The starting design is a 92-residue minibinder modelled against 4a-hydroxytetrahydrobiopterin dehydratase from Gammaproteobacteria.

Target sequence: MTTHWTEVGNPPRMEARFDFDSYDELSQFLDRAAALSEERDVHADMSFDRQSVRMKLHAPSREEGFTEGQQGLAAALERLASGETA

Starting binder: SENLTEEEKAEEALRNLALIPRLAEESGEVDMNPYFRAVKLIKRIRSKKLLEKLLRVAEKRIEEYKEKGEMPQIIFVLKRARKTIKRRIKAN

A model of the two together, with the target as the first chain:
């Protein structure tokens, strides 16, 4: 059960960093990640340079924690990053 | 926000697209959040005339960055926005 996601902070947020051997691989991943976010209408903060994509999902509140949509998006992105069909 | 006119949606989309290169120049990383905000607005614009204006702006900005020969990350994001605008024009 390997994951790129780490929960930190208060209120809680999930953070991930996805590293790539090439910009072509990064851009393909990011293209699919953006599409997943748009399809689900759930968005992480996303930023990237030539080597890495960084993402953050912010819980709406400490009491509610992460929504089902946020958890589903994080899982789909993890599968995408692991080479599984998302 | 839910009461934005067509013109207001287009103006806000342009403001968000303009943030992409500005923030990248400051941080060295491209922030996708303004892109996501802009695409959300573009998908709600029904006016073909305004969509065509947005397309011309996006294409001009892509050419500007191609001429610089730097920051393929900015071009990547702008091309995604252009693709969404083109799809909206075709759907209208």

The binder lies across a target helix and the neighbouring strand. Its Val30 and Met32 pair backbone to backbone with target Phe48 and Met46, while Phe36, in its second helix, rests between the target's helix and strand. Its fourth helix sets Phe76 against target Leu30 and Phe48, and Arg80 against the acidic Asp31 and Glu38. All structures and outcomes here come from computation, and no affinity has been measured. Each variant is built on the running best and compared with it.

The first variant is E29M/F36Y/K40Y. Binder Glu29 hydrogen-bonds to target Ser47 and pairs with Arg54, Phe36 touches target Ala34, Ser37, Glu38, His43 and Met46, and Lys40 forms a salt bridge with target Asp41. The swaps are expected to reduce affinity sharply. Met29 only packs along the strand, Tyr36 keeps just target His43, and Tyr40 finds no steady partner. The added hydroxyl at 36 may fit the pocket poorly.

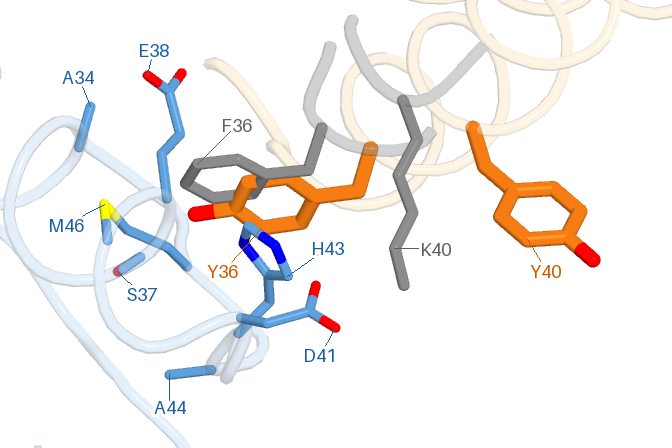
F36Y and K40Y near target Glu38, Asp41, His43 and Met46, with old side chains gray, new ones orange and target residues blue. Only one of the repeated predictions is pictured each time, with dashes for its possible hydrogen bonds; the text follows the consensus of the predictions, so the two can differ.

V30N/R80K changes the valine packed on target Phe48 and the arginine that spans target Asp31 and Glu38. It is expected to hurt badly. Asn30 preserves the backbone pairing, but Lys80 bridges only to Asp31, giving up Glu38 and Ala34. Lysine's compact amine probably cannot cover the same ground as arginine's broad guanidinium group.

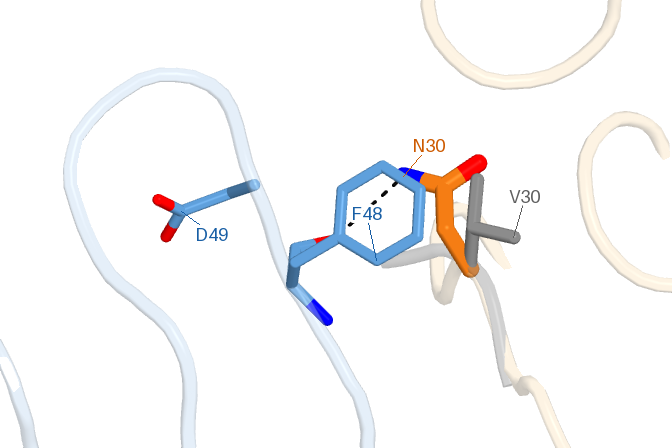
V30N beside target Phe48 and Asp49.

In M32L/V39L, the binder's methionine lies on target Met46 and Phe48, and its valine grazes Glu38. A large loss of affinity is predicted. Leu32 keeps those contacts and adds target Leu30 and Ser47, Leu39 has no steady partner, and binder Tyr35 loses its hydrogen bond to target Glu38. The contacts explain little, though branched leucine may settle less easily than flexible methionine.

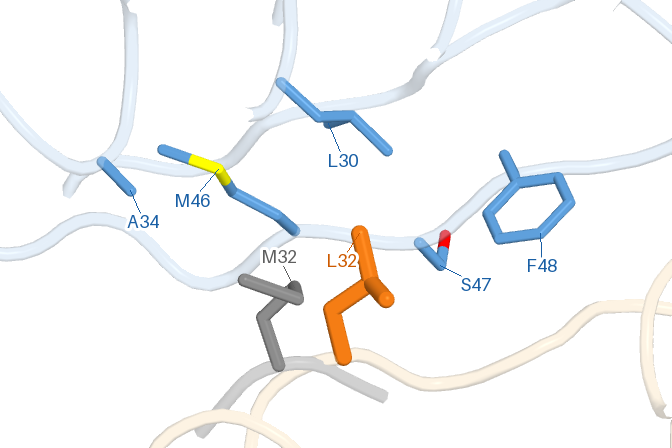
M32L among target Leu30, Met46, Ser47 and Phe48.

G28L/V30L/M32K alters both strand-pairing residues and a glycine at the edge of target Asp49. Affinity is expected to fall steeply. The complex has no reliable modelled arrangement. A charge in methionine's nonpolar seat is one plausible cause, and the loss of glycine's flexibility is another.

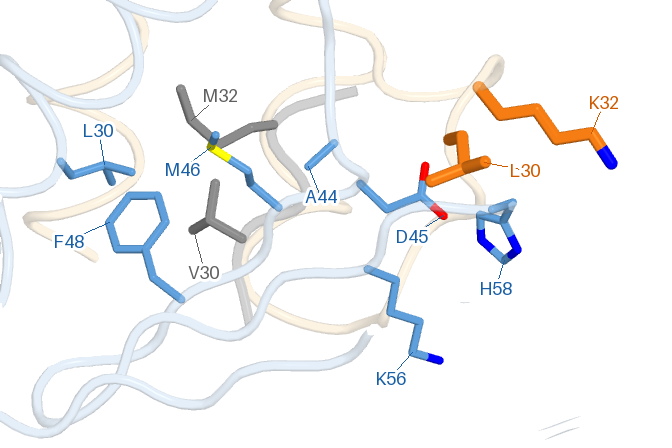
V30L and M32K, superimposed on the earlier design's pose, near target Met46 and Phe48.

E29Q/R80Q neutralizes the binder residues paired with target Arg54 and with Asp31 and Glu38. This is expected to hurt considerably. Gln29 merely packs on target Phe48, and Gln80 hydrogen-bonds to Asp31. Binder Lys83 picks up a salt bridge to Asp31, but this seems insufficient to replace the arginine.

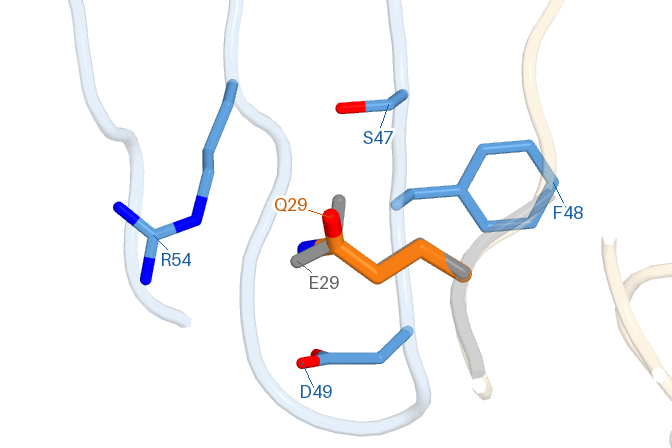
E29Q with target Ser47, Phe48, Asp49 and Arg54.

V30W/F36W puts tryptophans in place of the binder residues lying on target Phe48 and in the pocket by His43. The pair is expected to reduce affinity greatly. Both retain their predecessors' partners, so the contacts offer no explanation, although the larger rings could strain the fit.

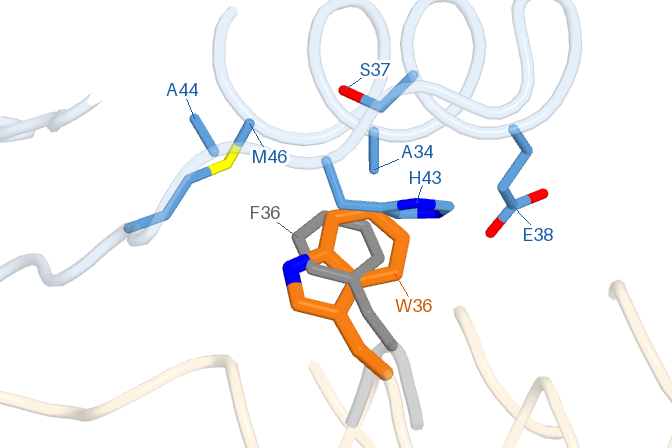
F36W among target Ala34, Ser37, Glu38, His43 and Met46.

E29V/K40R/F76N replaces the binder's partners for target Arg54 and Asp41, along with the ring covering Ser27, Leu30, Asp31 and Phe48. These swaps are expected to hurt. Val29 packs on target Ser47, while Arg40 and Asn76 hydrogen-bond to His43 and Tyr23, respectively. The small, polar asparagine leaves the hydrophobic patch uncovered, a likely cost.

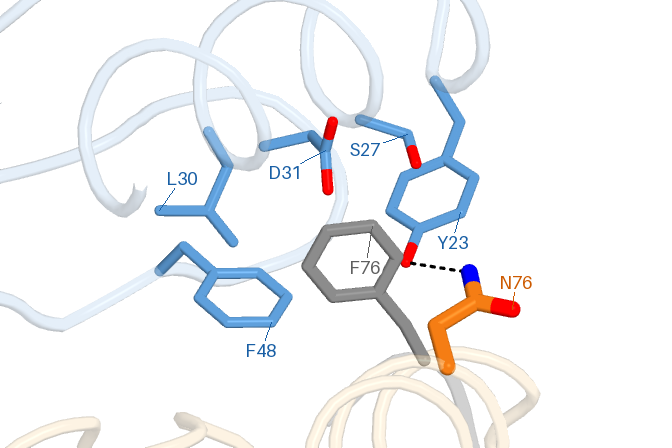
F76N near target Tyr23, Ser27, Leu30 and Phe48.

In E70D/Q73E/N92L, only binder Gln73 starts with steady contacts, against target Tyr23 and Phe48. The variant is expected to enhance affinity and becomes the running best. Asp70 and Glu73 both form salt bridges with target Arg50, and Glu73 retains the aromatic packing. Leu92 has no steady contact, so charge pairing around Arg50 is the likeliest source of the gain.

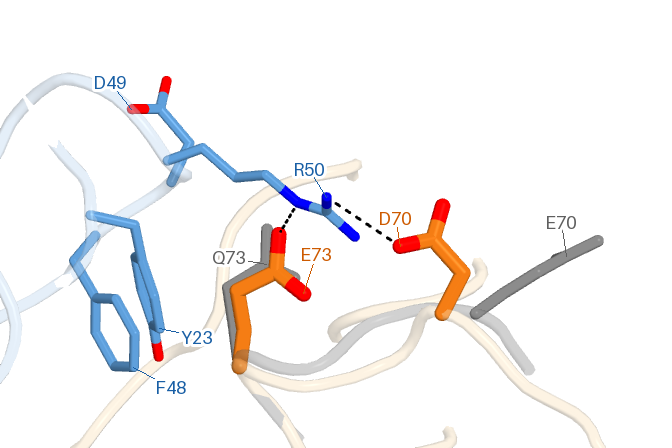
Q73E and E70D around target Tyr23, Phe48 and Arg50.

E29A/V30A/V39I changes binder residues that touch target Ser47 and Arg54, rest on Phe48, and brush Glu38, respectively. The prediction is for weaker binding. Ala29 makes little contact, Ala30 still pairs with Phe48, and Ile39 packs on Glu38. Thinner cover over Phe48 may contribute, as may binder Phe36 slipping off target Ser37.

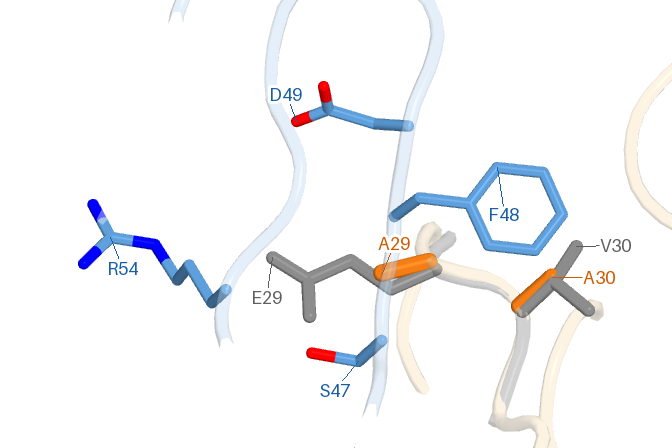
V30A and E29A along target Ser47, Phe48, Asp49 and Arg54.

V30I/N33W/R80K affects the binder's packing on target Phe48, its hydrogen bond to Asp45, and its bridge between Asp31 and Glu38. It is expected to hurt severely. Ile30 behaves like valine, Trp33 only skims target Met46, and Lys80 again misses Glu38. Binder Tyr35 and Phe36 also lose contacts nearby, suggesting that this side of the interface loosens.

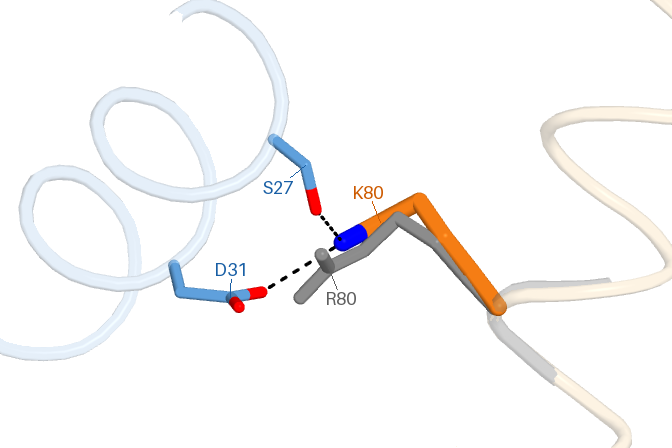
R80K near target Ser27 and Asp31, with the old binder superimposed on the new pose.

E29S/V57A shortens the glutamate that engages target Ser47 and Arg54, and a valine with no steady target contact. Affinity is expected to stay about the same, and the running best stands. Ser29 hardly touches the strand, and Ala57 gains no partner. Glu29 thus seems dispensable, perhaps because repulsion from target Asp49 offsets its salt bridge. The earlier losses involving position 29 may owe more to the accompanying swaps.

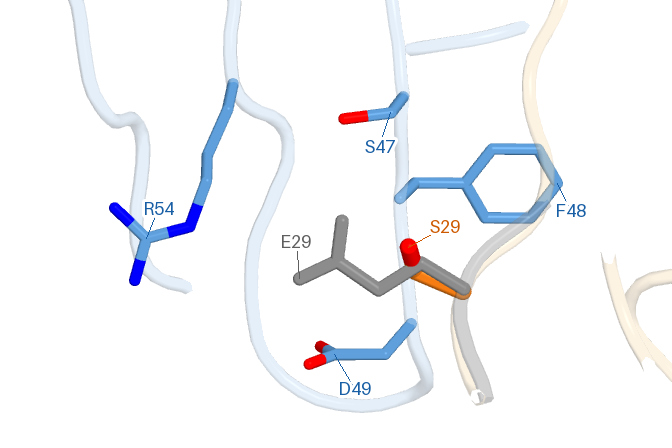
E29S beside target Ser47, Asp49 and Arg54.

D31L/N33Y/R80I replaces binder Asp31, which grazes target Met46 and Ser47, Asn33, which bonds to Asp45, and the acid-bridging Arg80. The combination is expected to reduce affinity substantially. Leu31 remains peripheral, Tyr33 has no steady partner, and Ile80 scarcely reaches target Asp31. A short hydrocarbon cannot pair with the acids, and a new link from binder Lys43 to target Glu38 apparently fails to compensate.

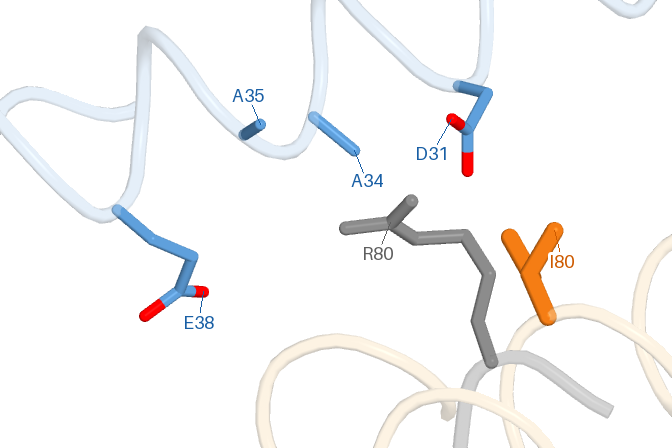
R80I facing target Asp31, Ala34 and Glu38.

M32K/E73Y/R80F changes the binder residues on target Met46, on Arg50, and between Asp31 and Glu38. Predicted affinity drops drastically. The binder cannot be placed with confidence. The swaps add charge at a nonpolar site and remove it at charged ones, so any of them could be responsible.

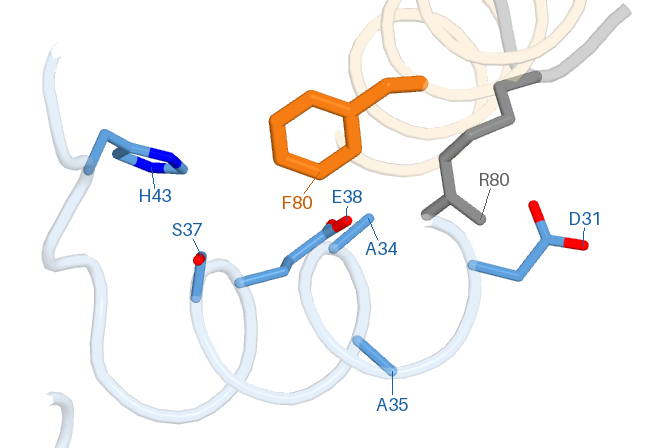
R80F near target Asp31, Ala34 and Glu38.

L78F/T84R alters two residues of the binder's fourth helix, neither in steady contact with the target. It is expected to help and is carried forward as the running best. Arg84 packs against target Glu38 and forms a salt bridge with it, while binder Lys83 now pairs with target Asp31. Phe78 has no steady target contact, which points to the added positive charge, though an internal effect of the ring remains possible.

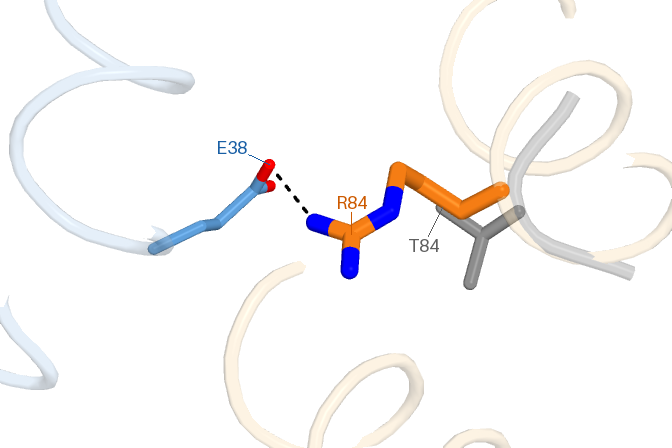
T84R beside target Glu38.

N33M/M71E replaces the asparagine bonded to target Asp45 and a methionine at the fringe of Arg50. No appreciable change in affinity is expected, and neither swap is kept. Met33 packs on Asp45 without the hydrogen bond, which therefore appears optional. Glu71 stays marginal, suggesting that an acid needs suitable geometry to exploit Arg50.

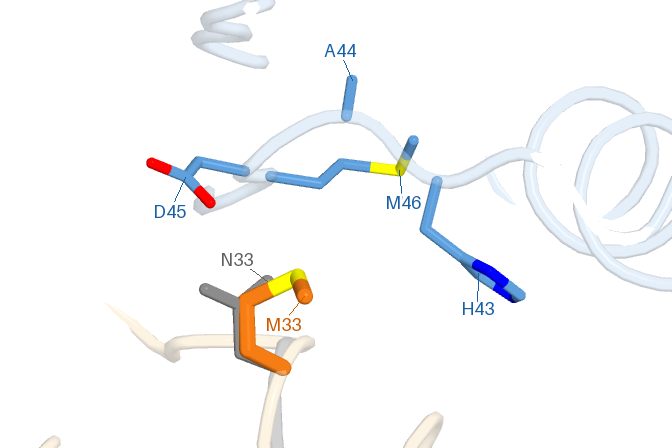
N33M next to target His43, Asp45 and Met46.

D70R/R84E reverses the binder charges paired with target Arg50 and Glu38. The reversal is expected to reduce affinity. Arg70 loses steady contact, Glu84 sits near the like-charged Glu38, and binder Tyr35 lets go of that residue. This supports a role for complementary charge without separating the two sites.

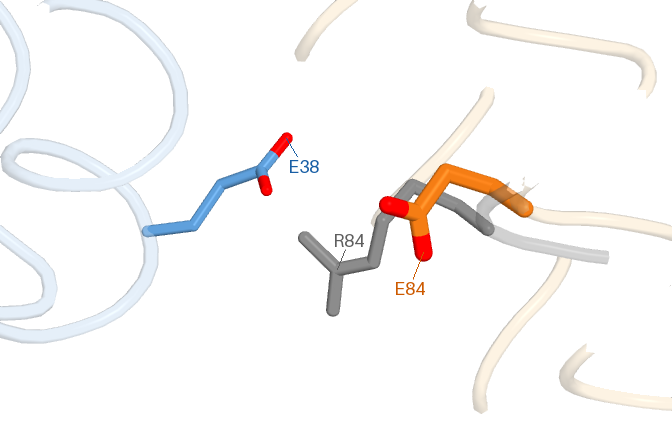
R84E beside target Glu38.

In D31K/Y35A/F76K, binder Asp31 lightly touches the strand, Tyr35 bonds to target Glu38, and Phe76 covers Leu30 and Phe48. The variant is expected to hurt. Lys31 stays peripheral and Ala35 has no steady contact. Lys76 hydrogen-bonds to target Ser27 and pairs with target Asp31 but leaves Phe48. These polar gains seem not to repay the loss of the aromatic rings.

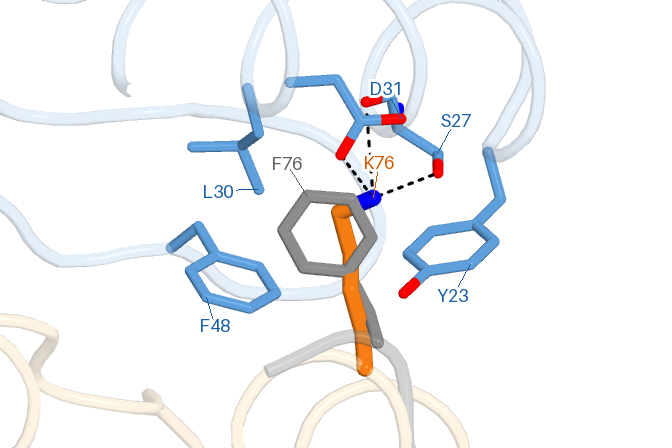
F76K among target Ser27, Leu30, Asp31 and Phe48.

F36Q/M71F exchanges the ring in the pocket by target His43 and the methionine skirting Arg50. Lower affinity is predicted. Gln36 touches His43 and bonds to the backbone of target Ala44, but abandons Ala34, Ser37, Glu38 and Met46. Since Phe71 remains marginal, the underfilled pocket is the more probable cause.

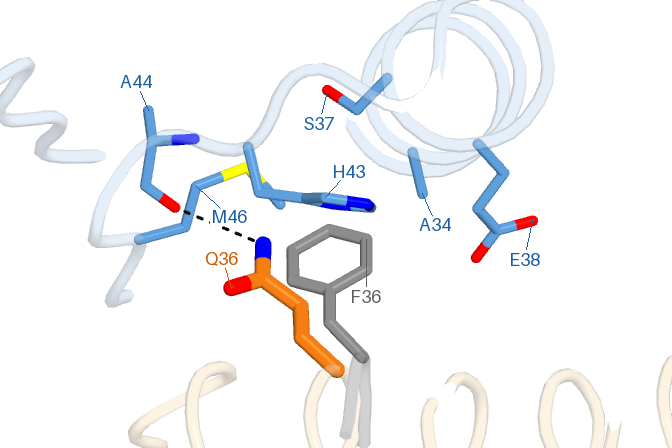
F36Q near target Ala34, His43, Ala44 and Met46.

V39R/K40R changes binder residues that, in the running best, only brush target Glu38, Asp41 and His43. It is expected to reduce affinity by a wide margin. Arg39 forms a salt bridge with Glu38, and Arg40 grazes His43. However, binder Tyr35 loses its hold on Glu38 and Phe36 loses target Ser37, so the extra arginine may crowd an already well-served acid.

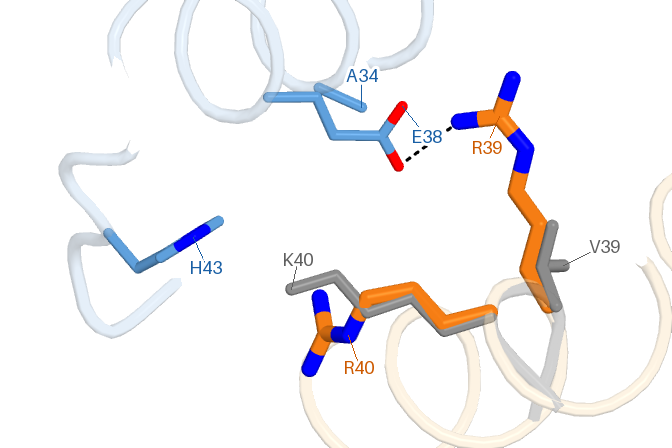
V39R and K40R near target Ala34, Glu38 and His43, with the old binder superimposed on the new pose.

The best design overall carries E70D/Q73E/L78F/T84R/N92L. It has a confidently modelled interface and is expected to bind more tightly than the starting design.

Final binder: SENLTEEEKAEEALRNLALIPRLAEESGEVDMNPYFRAVKLIKRIRSKKLLEKLLRVAEKRIEEYKEKGDMPEIIFVFKRARKRIKRRIKAL

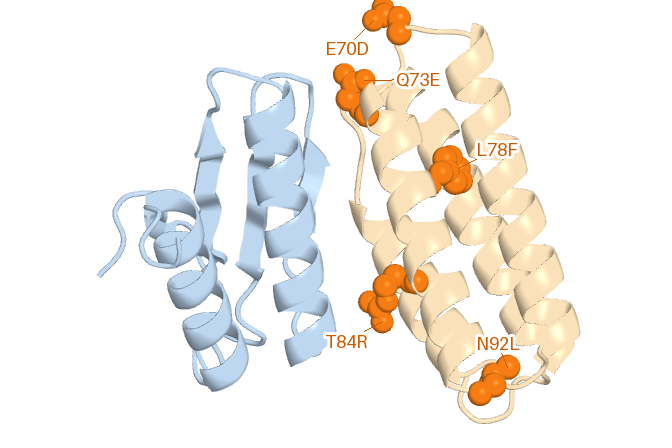
The whole final complex, with the target pale blue, the binder pale orange and side chains that differ from the start as orange spheres.

For this target, the predictions favor a nonpolar centre flanked by complementary charges. Binder Val30 and Met32 pair with the strand at target Phe48 and Met46, while Phe36 and Phe76 cover the surface between strand and helix. Around them, the preferred arrangement has acids at binder positions 70 and 73 facing target Arg50, and Arg80 and Arg84 facing the acidic helix, supported by Tyr35 and Lys83. Every variant that replaces Arg80 is predicted to bind far more weakly. Binder positions 29, 33 and 71 tolerate at least some change.

The predictions disfavor polar or bulkier replacements in the centre, reversed charges on the flanks, and further crowding of target Glu38 from binder position 39. Because the swaps come in groups, these preferences for individual positions remain inferences.